Binder design against rice acyl-ACP desaturase 6, posed as problems

A methionine on a helix, ringed by lysines and arginines, is the landmark of this site: a greasy spot in a strongly basic surface. The target is acyl-[acyl-carrier-protein] desaturase 6 from rice chloroplasts, an enzyme of the family that puts double bonds into fatty acids. The binder is a small protein of three helices. Every structure, contact and outcome here is computed, read from a model's own scoring of the interface, and none has been measured.

Target sequence: AAADVAAAVRREEDEEMRSYLSPEKLEVLTQMEPWVEEHVLPLLKPVEAAWQPSDLLPDPAVLGGEGFHAACAELRERAAGVPDLLLVCLVANMVTEEALPTYQSSLNRVRAVGDLTGADATAWARWIRGWSAEENRHGDVLNRYMYLSGRFDMAEVERAVHRLIRSGMAVDPPCSPYHAFVYTAFQERATAVAHGNTARLVGARGHGDAALARVCGTVAADEKRHEAAYTRIVSRLLEADPDAGVRAVARMLRRGVAMPTSPISDGRRDDLYACVVSLAEQAGTYTVSDYCSIVEHLVREWRVEELAAGLSGEGRRARDYVCELPQKIRRMKEKAHERAVKAQKKPISIPINWIFDRHVSVMLP
Starting binder, the first baseline: MDREEYRELFRRFRRLFRRFWYSPHAMSDDDRRELRELFEDFFDYLLDNIDDDDDLDDDAYRFVLIFLVFFNR

Co-folded model of the target and the binder:
């Protein structure tokens, strides 16, 4: 009986999701193109004004051959002080960034928005190409730091990237622009938070590498600018189509929002993903508390509480759900913490091939 | 959802969640779909019953929160 009711509800929700692909909904996106040109495209930096990895890391064109070798030696010396826990988290972040081909492909499948030829002239396609070009530097700069640092078994890291992209990284939901932009706004904020937390942790007095902190902070600033674009796009959708907009926000938050990185593999551990995400929580690079803060931020930025005109009964329920969610997630976290004291789980020591089989301590659930 | 339905569905959720968590490469598409469907039911249930939760398993909130933040298709 409960299963039958749940199945009926899911069929209704699937049908609703498909309604976002109607000509009427897709026309909203097409009508937004002049607005995208005026309010979104300017968030891309001109190539000549944008940072490049060589601005942040030793560059032989600036330093000369001997100067380059000396700067790399200094980088290696500083990198020696970075704790192994943070190195593992850095690999996870870098591997996620290098999967950009998957993320670009995903945005190009979004209806009314995708760059179908790789050279489409629409404002949407120009955004996707510009955004992808800026994102490509994020994996590049992290990879370059890691290579120069000498702290990583780079062949194993490179294989992890190769395995992840090849594995099939499904980004869901498919195709709907309303849902895709809610997802992407969230993910850009989450990525900004993860890189920003990393920058603070590796820049902490007595614990890190200020050059790495600058790299991570520079990437985080890009992610904040990209998040502003997607957050602005969703705000515009909420203005143009408030009922469908708020229902899409509620749907995505009900599903949960995560990067499609669970296929991450070192070729050895079946439970590597659980290890990586647990280490991120332990280190403080990305936590349940950060997730809740992102929900709070987006609900505030989208002014969800103020939505009233144009809402159906379902739209009003969606609004109320979204507005109550941050408080309820924090209550769940409090209860999880209270109950965890009773569980008394113990950490395990595991070798990580990305750092030459050195061990890290991980608390698995 | 009554308490007996909760217990049965949570046992199924926990089993599939552990398979995802410890062996995500081995999960079928059907298992992933079922896990997401169970999660959505339990997330709603927990949100609705957060102040009346004496009968909840000790690990229910932890698993649901981990899923919320880290589960993907």
């Amino acid at each position: 009986a409960a299963a039958d009711v749940a199945a009926a509800v899911r069929r209704e929700e699937d049908e609703e999701m498909r309604s976002y692909l109607s000509p009427e909904k897709l026309e909203v996106l097409t009508q937004m193109e002049p607005w995208v040109e005026e309010h979104v495209l300017p968030l891309l930096k001109p190539v000549e004004a944008a940072w490049q990895p060589s601005d942040l890391l030793p560059d032989p064109a600036v330093l000369g051959g001997e100067g380059f070798h000396a700067a790399c030696a200094e980088l290696r010396e500083r990198a020696a002080g970075v704790p192994d826990l943070l190195l593992v988290c850095l690999v996870a972040n870098m591997v996620t960034e290098e999967a950009l081909p998957t993320y670009q492909s995903s945005l190009n499948r979004v209806r009314a928005v995708g760059d179908l030829t790789g050279a489409d002239a629409t404002a949407w396609a120009r955004w996707i190409r510009g955004w992808s070009a800026e994102e490509n530097r994020h994996g590049d700069v992290l990879n370059r730091y890691m290579y120069l640092s000498g702290r990583f078994d780079m062949a194993e890291v490179e294989r992890a990237v190769h395995r992840l992209i090849r594995s099939g990284m499904a980004v869901d939901p498919p195709c709907s622009p309303y849902h895709a932009f809610v997802y992407t706004a969230f993910q850009e904020r989450a990525t900004a938070v993860a890189h920003g937390n990393t920058a603070r942790l590796v820049g902490a007095r007595g614990h890190g590498d200020a050059a790495l902190a600058r790299v991570c902070g520079t990437v985080a600033a890009d992610e904040k600018r990209h998040e502003a674009a997607y957050t602005r796009i969703v705000s515009r959708l909420l203005e143009a189509d408030p009922d469908a907009g708020v229902r899409a926000v509620a749907r995505m938050l009900r599903r949960g929002v995560a990067m499609p990185t669970s296929p991450i593999s070192d070729g050895r551990r079946d439970d590597l993903y659980a290890c990586v995400v647990s280490l991120a929580e332990q280190a403080g690079t990305y936590t349940v508390s950060d997730y809740c803060s992102i929900v709070e931020h987006l609900v505030r930025e989208w002014r969800v509480e103020e939505l009233a005109a144009g809402l159906s009964g379902e739209g009003r329920r969606a609004r109320d759900y979204v507005c109550e969610l941050p408080q309820k997630i924090r209550r769940m976290k409090e209860k999880a913490h209270e109950r965890a004291v009773k569980a008394q789980k113990k950490p395990i020591s595991i070798p990580i091939n990305w750092i030459f089989d050195r061990h890290v301590s991980v608390m698995l659930p | 959802m009554d308490r007996e339905e909760y217990r049965e569905l949570f046992r199924r959720f926990r089993r599939l969640f552990r398979r995802f968590w410890y062996s995500p490469h081995a999960m079928s598409d059907d298992d992933r779909r079922e896990l997401r469907e169970l999660f959505e039911d339990f997330f709603d249930y927990l949100l609705d019953n957060i102040d009346d939760d004496d009968d909840l398993d000790d690990d229910a909130y932890r698993f649901v929160l981990i899923f919320l933040v880290f589960f993907n298709r």

The landmark is Met332 of the target, with Lys328, Arg331, Lys333 and Lys335 close by. Arg254 and Arg255 lie on another helix, and Tyr273, Val277 and Tyr291 offer further greasy surface. At the start, binder helix 2 brings Leu47 and several acids to this surface, while helix 3 brings Tyr61, Leu65 and Phe70.

Problem: Helix 2 takes the replacements F43L and D44T, and helix 3 takes F70L. Would you keep the F43L/D44T/F70L variant or drop it?

Solution: Drop it; binding is predicted to suffer badly. Leu43 keeps Met332 but loses Arg254 and Leu325. Asp44 had a salt bridge with Arg254, and Thr44 touches nothing steadily, probably because threonine has no charge to offer an arginine. Leu70 keeps its backbone hydrogen bond to Tyr273 but loses Tyr286. The three losses cannot be ranked. The baseline stays.

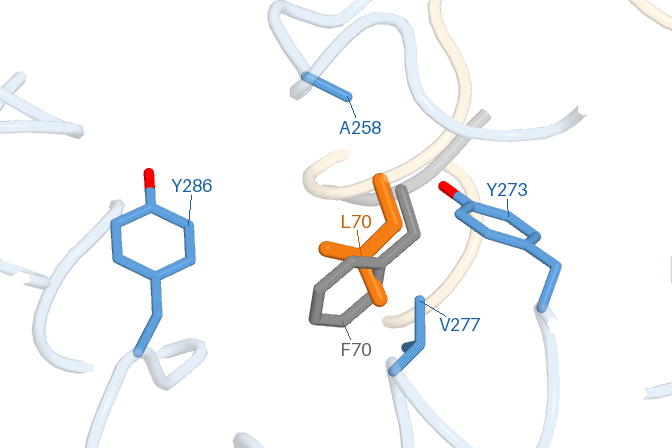
Close-up of F70L, with the old side chain gray, the new one orange, and target residues Ala258, Tyr273, Val277 and Tyr286 blue. In every panel, a dashed line is a polar contact in that particular model; the text follows the consensus of the predictions, so the two can differ.

Problem: Position 44 is changed again, along with Tyr61 on helix 3 and Asn72 in the tail loop. Predict the outcome of D44R/Y61Q/N72Y on complex formation with the target.

Solution: Complex formation is predicted to be strongly disfavoured. Arg44 now faces the target's Arg254, and like charges repel, which plausibly contributes. Gln61 keeps only faint contact with Met332 and Lys335, where Tyr61 also covered Ala336 and Arg339. Tyr72 rests on Ala258 and Pro260 but gives up the asparagine's hydrogen bonds to Ser262 and the backbone of Met259. The baseline is unchanged.

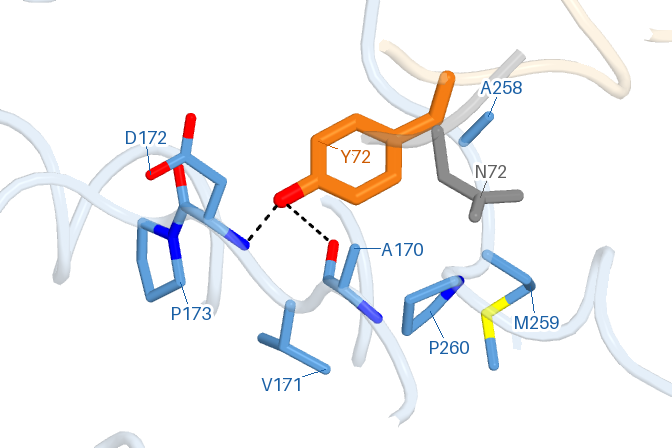
Close-up of N72Y with target residues Ala170, Val171, Asp172, Pro173, Ala258, Met259 and Pro260.

Problem: Two light-touch positions change, Leu46 on helix 2 and Phe71 near the end of the chain. Hypothetically, would L46I/F71Y make this binder worse at binding the target or better?

Solution: Neither, by the prediction; it comes out about level, and the baseline stays. Ile46 settles a little more firmly on Met332, and Tyr71 only grazes Ala258, as Phe71 did. Elsewhere His25 loses its hydrogen bond to the backbone of Pro263, Arg36 its salt bridge with Asp172, and Phe39 its contact with Arg255. Since the prediction hardly moves, those three contacts may matter little.

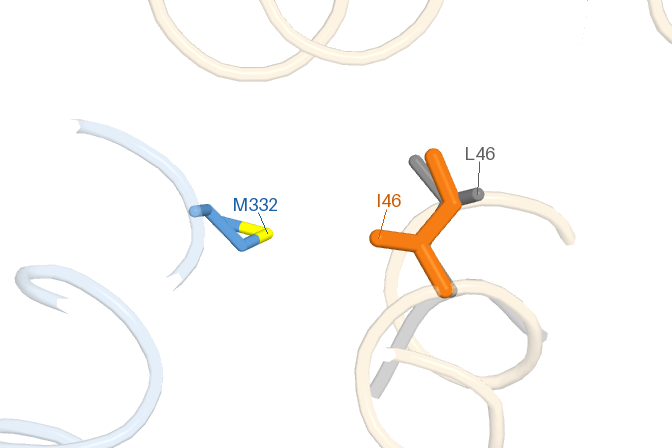
Close-up of L46I with target residue Met332.

Problem: Phe39 on helix 2 becomes a larger aromatic, and Leu65 on helix 3 becomes its branched isomer. Would you keep the F39W/L65I variant or drop it?

Solution: Drop it; weaker binding is predicted. Trp39 exchanges the phenylalanine's packing on Arg255 for a hydrogen bond to the backbone of Arg254. Ile65 holds Met332 and Lys333 and adds Val288. Arg36 loses Asp172, but the previous step lost that too at no clear cost. The contacts do not explain this result, and the baseline stays.

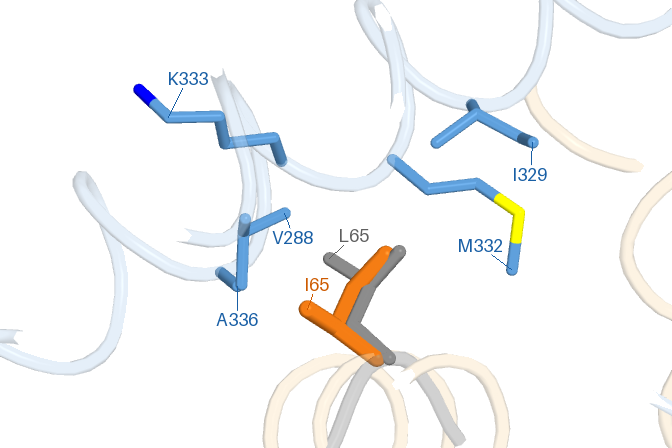
Close-up of L65I with target residues Val288, Ile329, Met332, Lys333 and Ala336.

Problem: The replacements are H25L in the first loop, L68Q on helix 3 and N72A in the tail. Predict the outcome of H25L/L68Q/N72A on complex formation with the target.

Solution: Complex formation is predicted to be disfavoured, so the baseline stays. Leu25 still rests on Pro263 without the histidine's hydrogen bond. Gln68 keeps Tyr291 and gains a backbone hydrogen bond with Val257, but loses Ile329. Ala72 touches Ala258 and Pro260, while the bonds to Ser262 and the Met259 backbone vanish, as expected of a side chain that cannot hydrogen-bond. No single replacement can be blamed.

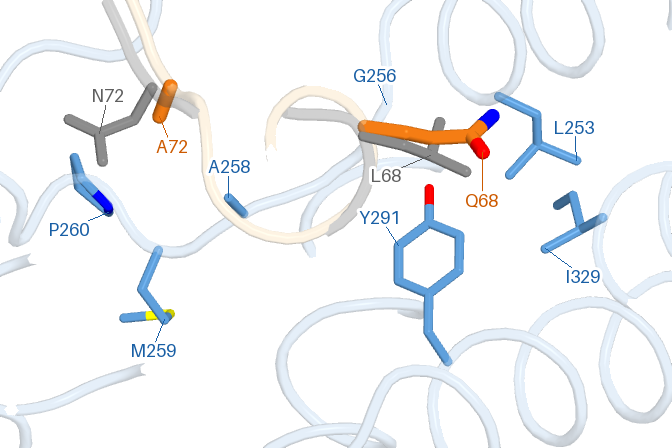
Close-up of N72A and L68Q with target residues Leu253, Gly256, Ala258, Met259, Pro260, Tyr291 and Ile329.

Problem: Two neighbouring leucines on helix 2, close to the landmark methionine, are replaced. Hypothetically, would L46E/L47A make this binder worse at binding the target or better?

Solution: Worse, and by a wide margin in the prediction. Leu47 lay across Tyr321, Leu325, Lys328 and Met332; Ala47 keeps only Lys328, probably because alanine is too small to span the patch. Glu46 does pack on Met332, and Phe43 picks up Lys328 and Ile329, yet neither makes up the difference. The two replacements are not separated, and the baseline stays.

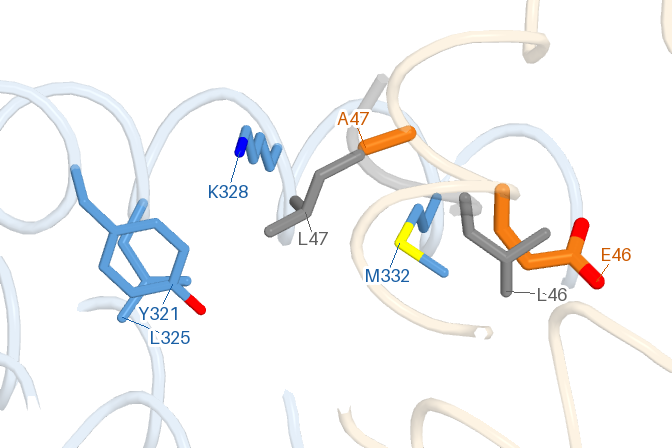
Close-up of L47A and L46E with target residues Tyr321, Leu325, Lys328 and Met332.

Problem: Arg62 on helix 3 is cut short, and Asn72 in the tail becomes a long, charged residue. Would you keep the R62A/N72K variant or drop it?

Solution: Drop it; binding is predicted to suffer. Ala62 no longer reaches Pro365, as its small size would suggest. Lys72 spreads over Tyr183, Ala258 and Pro260 and makes a backbone hydrogen bond to Ser262, but the asparagine side chain's own hydrogen bonds are gone. Arg36 also loses Asp172 and Arg255. The share of each replacement is unknown, and the baseline remains.

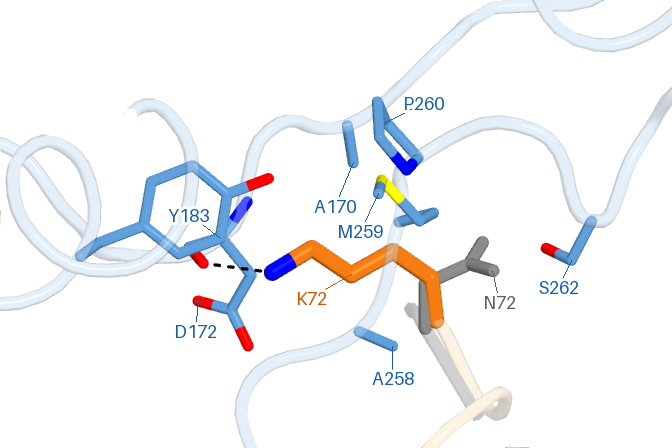
Close-up of N72K with target residues Ala170, Asp172, Tyr183, Ala258, Met259, Pro260 and Ser262.

Problem: L65I returns, now beside F39L and D44H on helix 2. Predict the outcome of F39L/D44H/L65I on complex formation with the target.

Solution: Complex formation is predicted to be disfavoured, and the baseline stands. His44 moves onto Tyr321 and gives up the salt bridge with Arg254, perhaps because it lacks aspartate's negative charge. Leu39 only grazes Arg255. Ile65 again gains Val288. Nearby, Glu40 loses its salt bridge with Arg251, and Leu47 loses Tyr321 and Leu325.

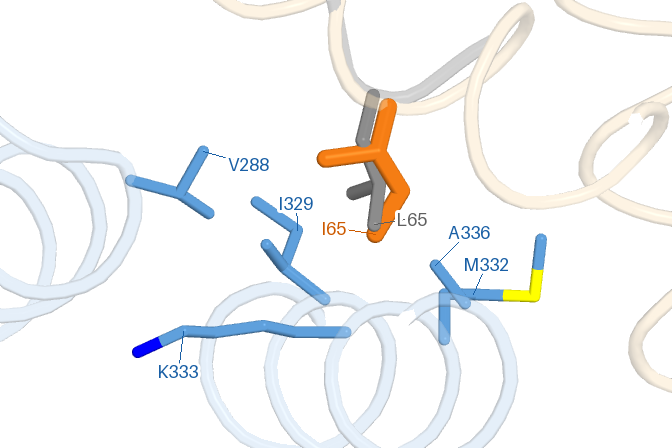
Close-up of L65I with target residues Val288, Ile329, Met332, Lys333 and Ala336.

Problem: One replacement falls in each of three regions: W21Y on helix 1, L56F in a loop and R62E on helix 3. Hypothetically, would W21Y/L56F/R62E make this binder worse at binding the target or better?

Solution: Neither better nor worse, to the precision of the prediction; the baseline is kept. Tyr21 holds Ala274 and Pro365 but lets go of Tyr273 and Val277. Residue 56 bonds to Arg339 through its backbone, so a new side chain there probably matters little. Glu62 still packs on Pro365.

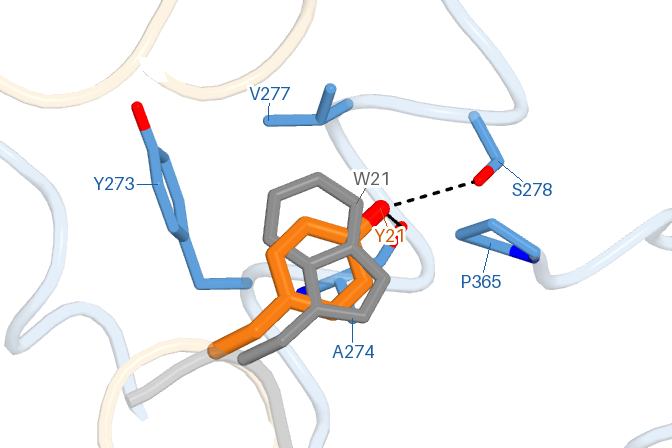
Close-up of W21Y with target residues Tyr273, Ala274, Val277, Ser278 and Pro365.

Problem: Leu47 loses one carbon, and F70L is tried again in new company. Would you keep the L47V/F70L variant or drop it?

Solution: Drop it; the predicted loss is large. Val47 touches only Lys328, missing Tyr321, Leu325 and Met332, likely because valine is shorter than leucine. Leu70 keeps its backbone bond to Tyr273 and its contact with Val277, but Tyr286 is lost again. Glu40 also loses its salt bridge with Arg254. Either replacement could be responsible, and the baseline stays.

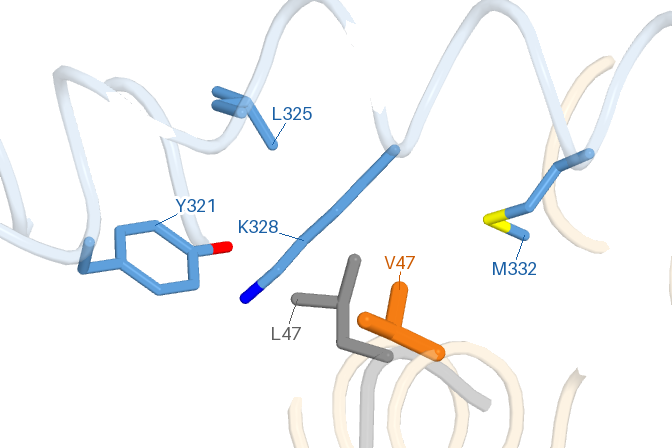
Close-up of L47V with target residues Tyr321, Leu325, Lys328 and Met332.

Problem: Arg36 on helix 2, near the target's Arg255, becomes an uncharged residue, and F71Y comes back. Predict the outcome of R36M/F71Y on complex formation with the target.

Solution: Complex formation is predicted to be favoured, so both replacements enter the new baseline. Met36 still packs on Arg255 but drops the salt bridge with Asp172 and the hydrogen bond to the Arg255 backbone. It also removes a positive charge from beside another, a plausible source of the gain. Tyr71 still only grazes Ala258, and F71Y came out level beside L46I, so R36M is the likelier contributor, though not proven.

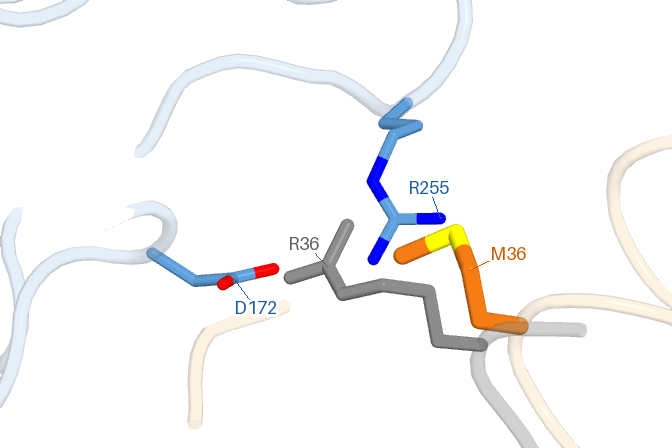
Close-up of R36M with target residues Asp172 and Arg255.

Problem: From the new baseline, an acid in the loop before helix 3 grows by one carbon, and the last residue loses its charge. Hypothetically, would D57E/R73N make this binder worse at binding the target or better?

Solution: Worse, and heavily so in the prediction; the baseline stays. Glu57 makes a backbone hydrogen bond to Arg339, where Asp57 made only slight contact. Asn73 bonds to Ser262 but leaves Asp172, and being neutral it cannot pair with that acid. Phe20 loses Ser262 and Tyr273 as well. Which replacement does the harm is not settled.

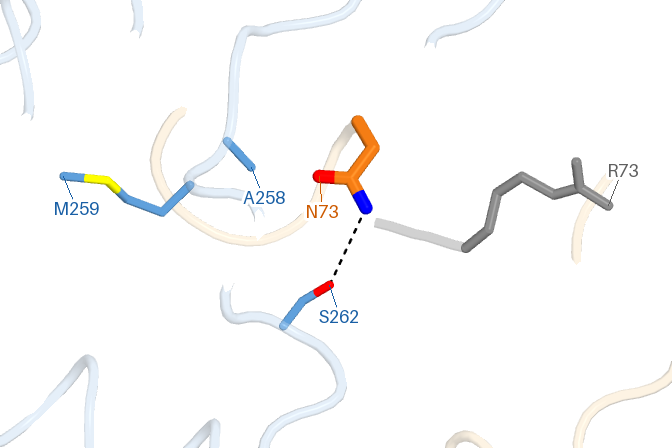
Close-up of R73N, with the old binder laid onto the new pose, and target residues Ala258, Met259 and Ser262.

Problem: Phe20 on helix 1 gains a hydroxyl, and Arg73 becomes greasy. Would you keep the F20Y/R73I variant or drop it?

Solution: Drop it; binding is predicted to be far weaker. Neither Tyr20 nor Ile73 holds any steady contact, whereas Phe20 packed on Ser262 and Tyr273, and Arg73 on Asp172. Isoleucine has no charge to offer that acid, which may be part of the reason. Asn72 also loses Pro260 and its bond to the Met259 backbone. The baseline is unchanged.

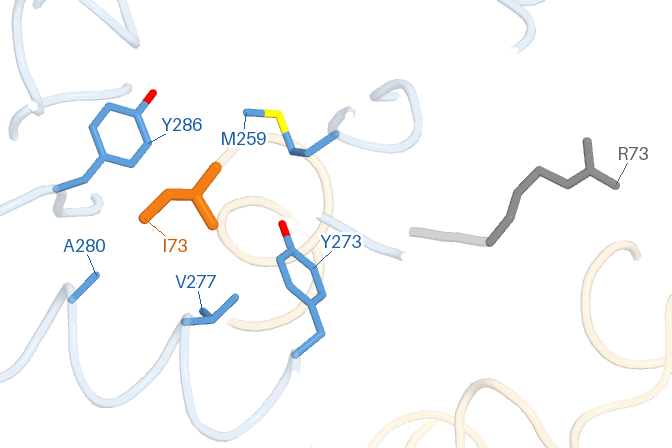
Close-up of R73I, with the old binder laid onto the new pose, and target residues Met259, Tyr273, Val277, Ala280 and Tyr286.

Problem: Leu47 is replaced once more, with A26S in the first loop and I66L on helix 3. Predict the outcome of A26S/L47M/I66L on complex formation with the target.

Solution: Complex formation is predicted to be favoured, and all three replacements join the baseline. Met47 keeps Lys328 and Met332 and adds Arg331, perhaps because its side chain is long and flexible. Leu66 stays on Pro365 as Ile66 did, and residue 26 touches nothing steadily before or after. That points towards L47M, without isolating it.

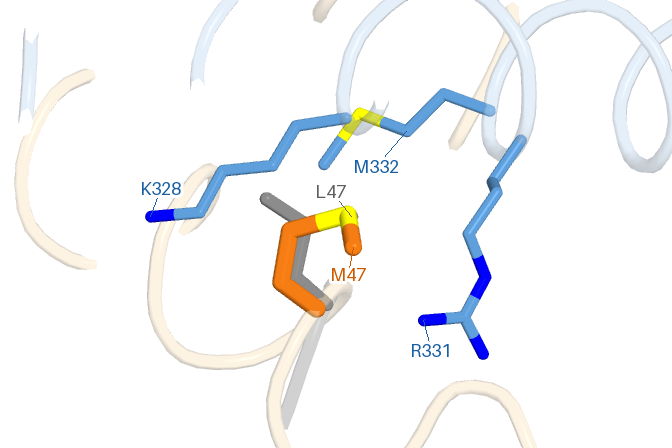
Close-up of L47M with target residues Lys328, Arg331 and Met332.

Problem: F20Y is retried on helix 1, this time with Y22R beside the acids Asp270 and Asp271. Hypothetically, would F20Y/Y22R make this binder worse at binding the target or better?

Solution: Neither; the prediction is about level, and the baseline stays. Tyr20 only brushes Ser262 and Tyr273. Arg22 gives up Leu364 and the hydrogen bond to the Pro365 backbone, and merely skims the two acids. New contacts from Trp21 to Tyr273 and Pro24 to Ser262 may offset this.

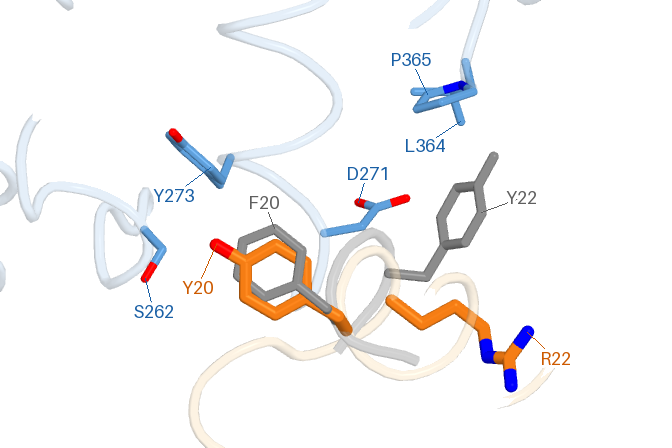
Close-up of Y22R and F20Y with target residues Ser262, Asp271, Tyr273, Leu364 and Pro365.

Problem: F20Y appears again, now with Leu68 on helix 3 trimmed. Would you keep the F20Y/L68A variant or drop it?

Solution: Drop it; binding is predicted to suffer. Ala68 barely meets Tyr291 and Ile329, on which Leu68 packed, as its smaller size would suggest. Tyr20 has no steady contact, but F20Y was tolerated beside Y22R, so suspicion leans towards L68A. Asn72 also loses its bond to the Met259 backbone. The baseline stays.

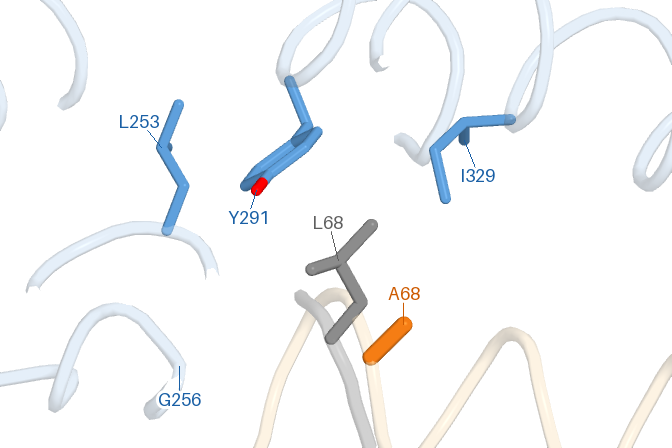
Close-up of L68A with target residues Leu253, Gly256, Tyr291 and Ile329.

The best design overall is therefore the start plus R36M/F71Y and A26S/L47M/I66L, with predicted binding better than the start.

Final binder sequence: MDREEYRELFRRFRRLFRRFWYSPHSMSDDDRRELMELFEDFFDYLMDNIDDDDDLDDDAYRFVLLFLVFYNR

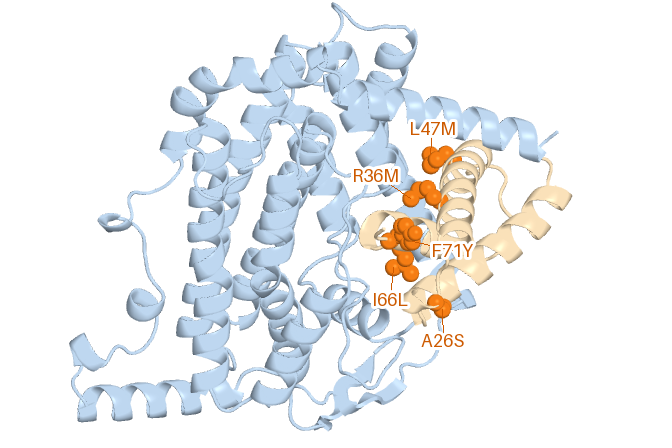
The whole final complex, with the target pale blue, the binder pale orange, and the side chains that differ from the start as orange spheres.

What does this target want from a binder? The predictions favor a long, flexible, greasy side chain at position 47, against Met332 and the stems of its basic neighbours: methionine came with a gain, alanine and valine with large losses. They favor leucine at 68 and phenylalanine at 70, since every replacement tried there came with a loss. Asparagine suits 72, where its side chain can hydrogen-bond to Ser262 and the Met259 backbone; tyrosine, alanine and lysine all came with losses. Arginine looks worth keeping at 73. All of these replacements had companions, so the lessons remain likely rather than proven.

The basic surface calls for acids. In the final model, Glu37 pairs with Arg10, Glu40 with Arg255, Asp51 with Arg331, and Asp53 with Lys335 and Arg339. Asp44 is best left alone, as all three of its replacements accompanied losses, although it has no notable contact in the final model. Avoid adding positive charge near Arg254 and Arg255; at 36, neutral methionine looks better than arginine. Positions 20, 21, 46 and 71 seem more forgiving, each having accepted a similar side chain in at least one step without a clear predicted cost.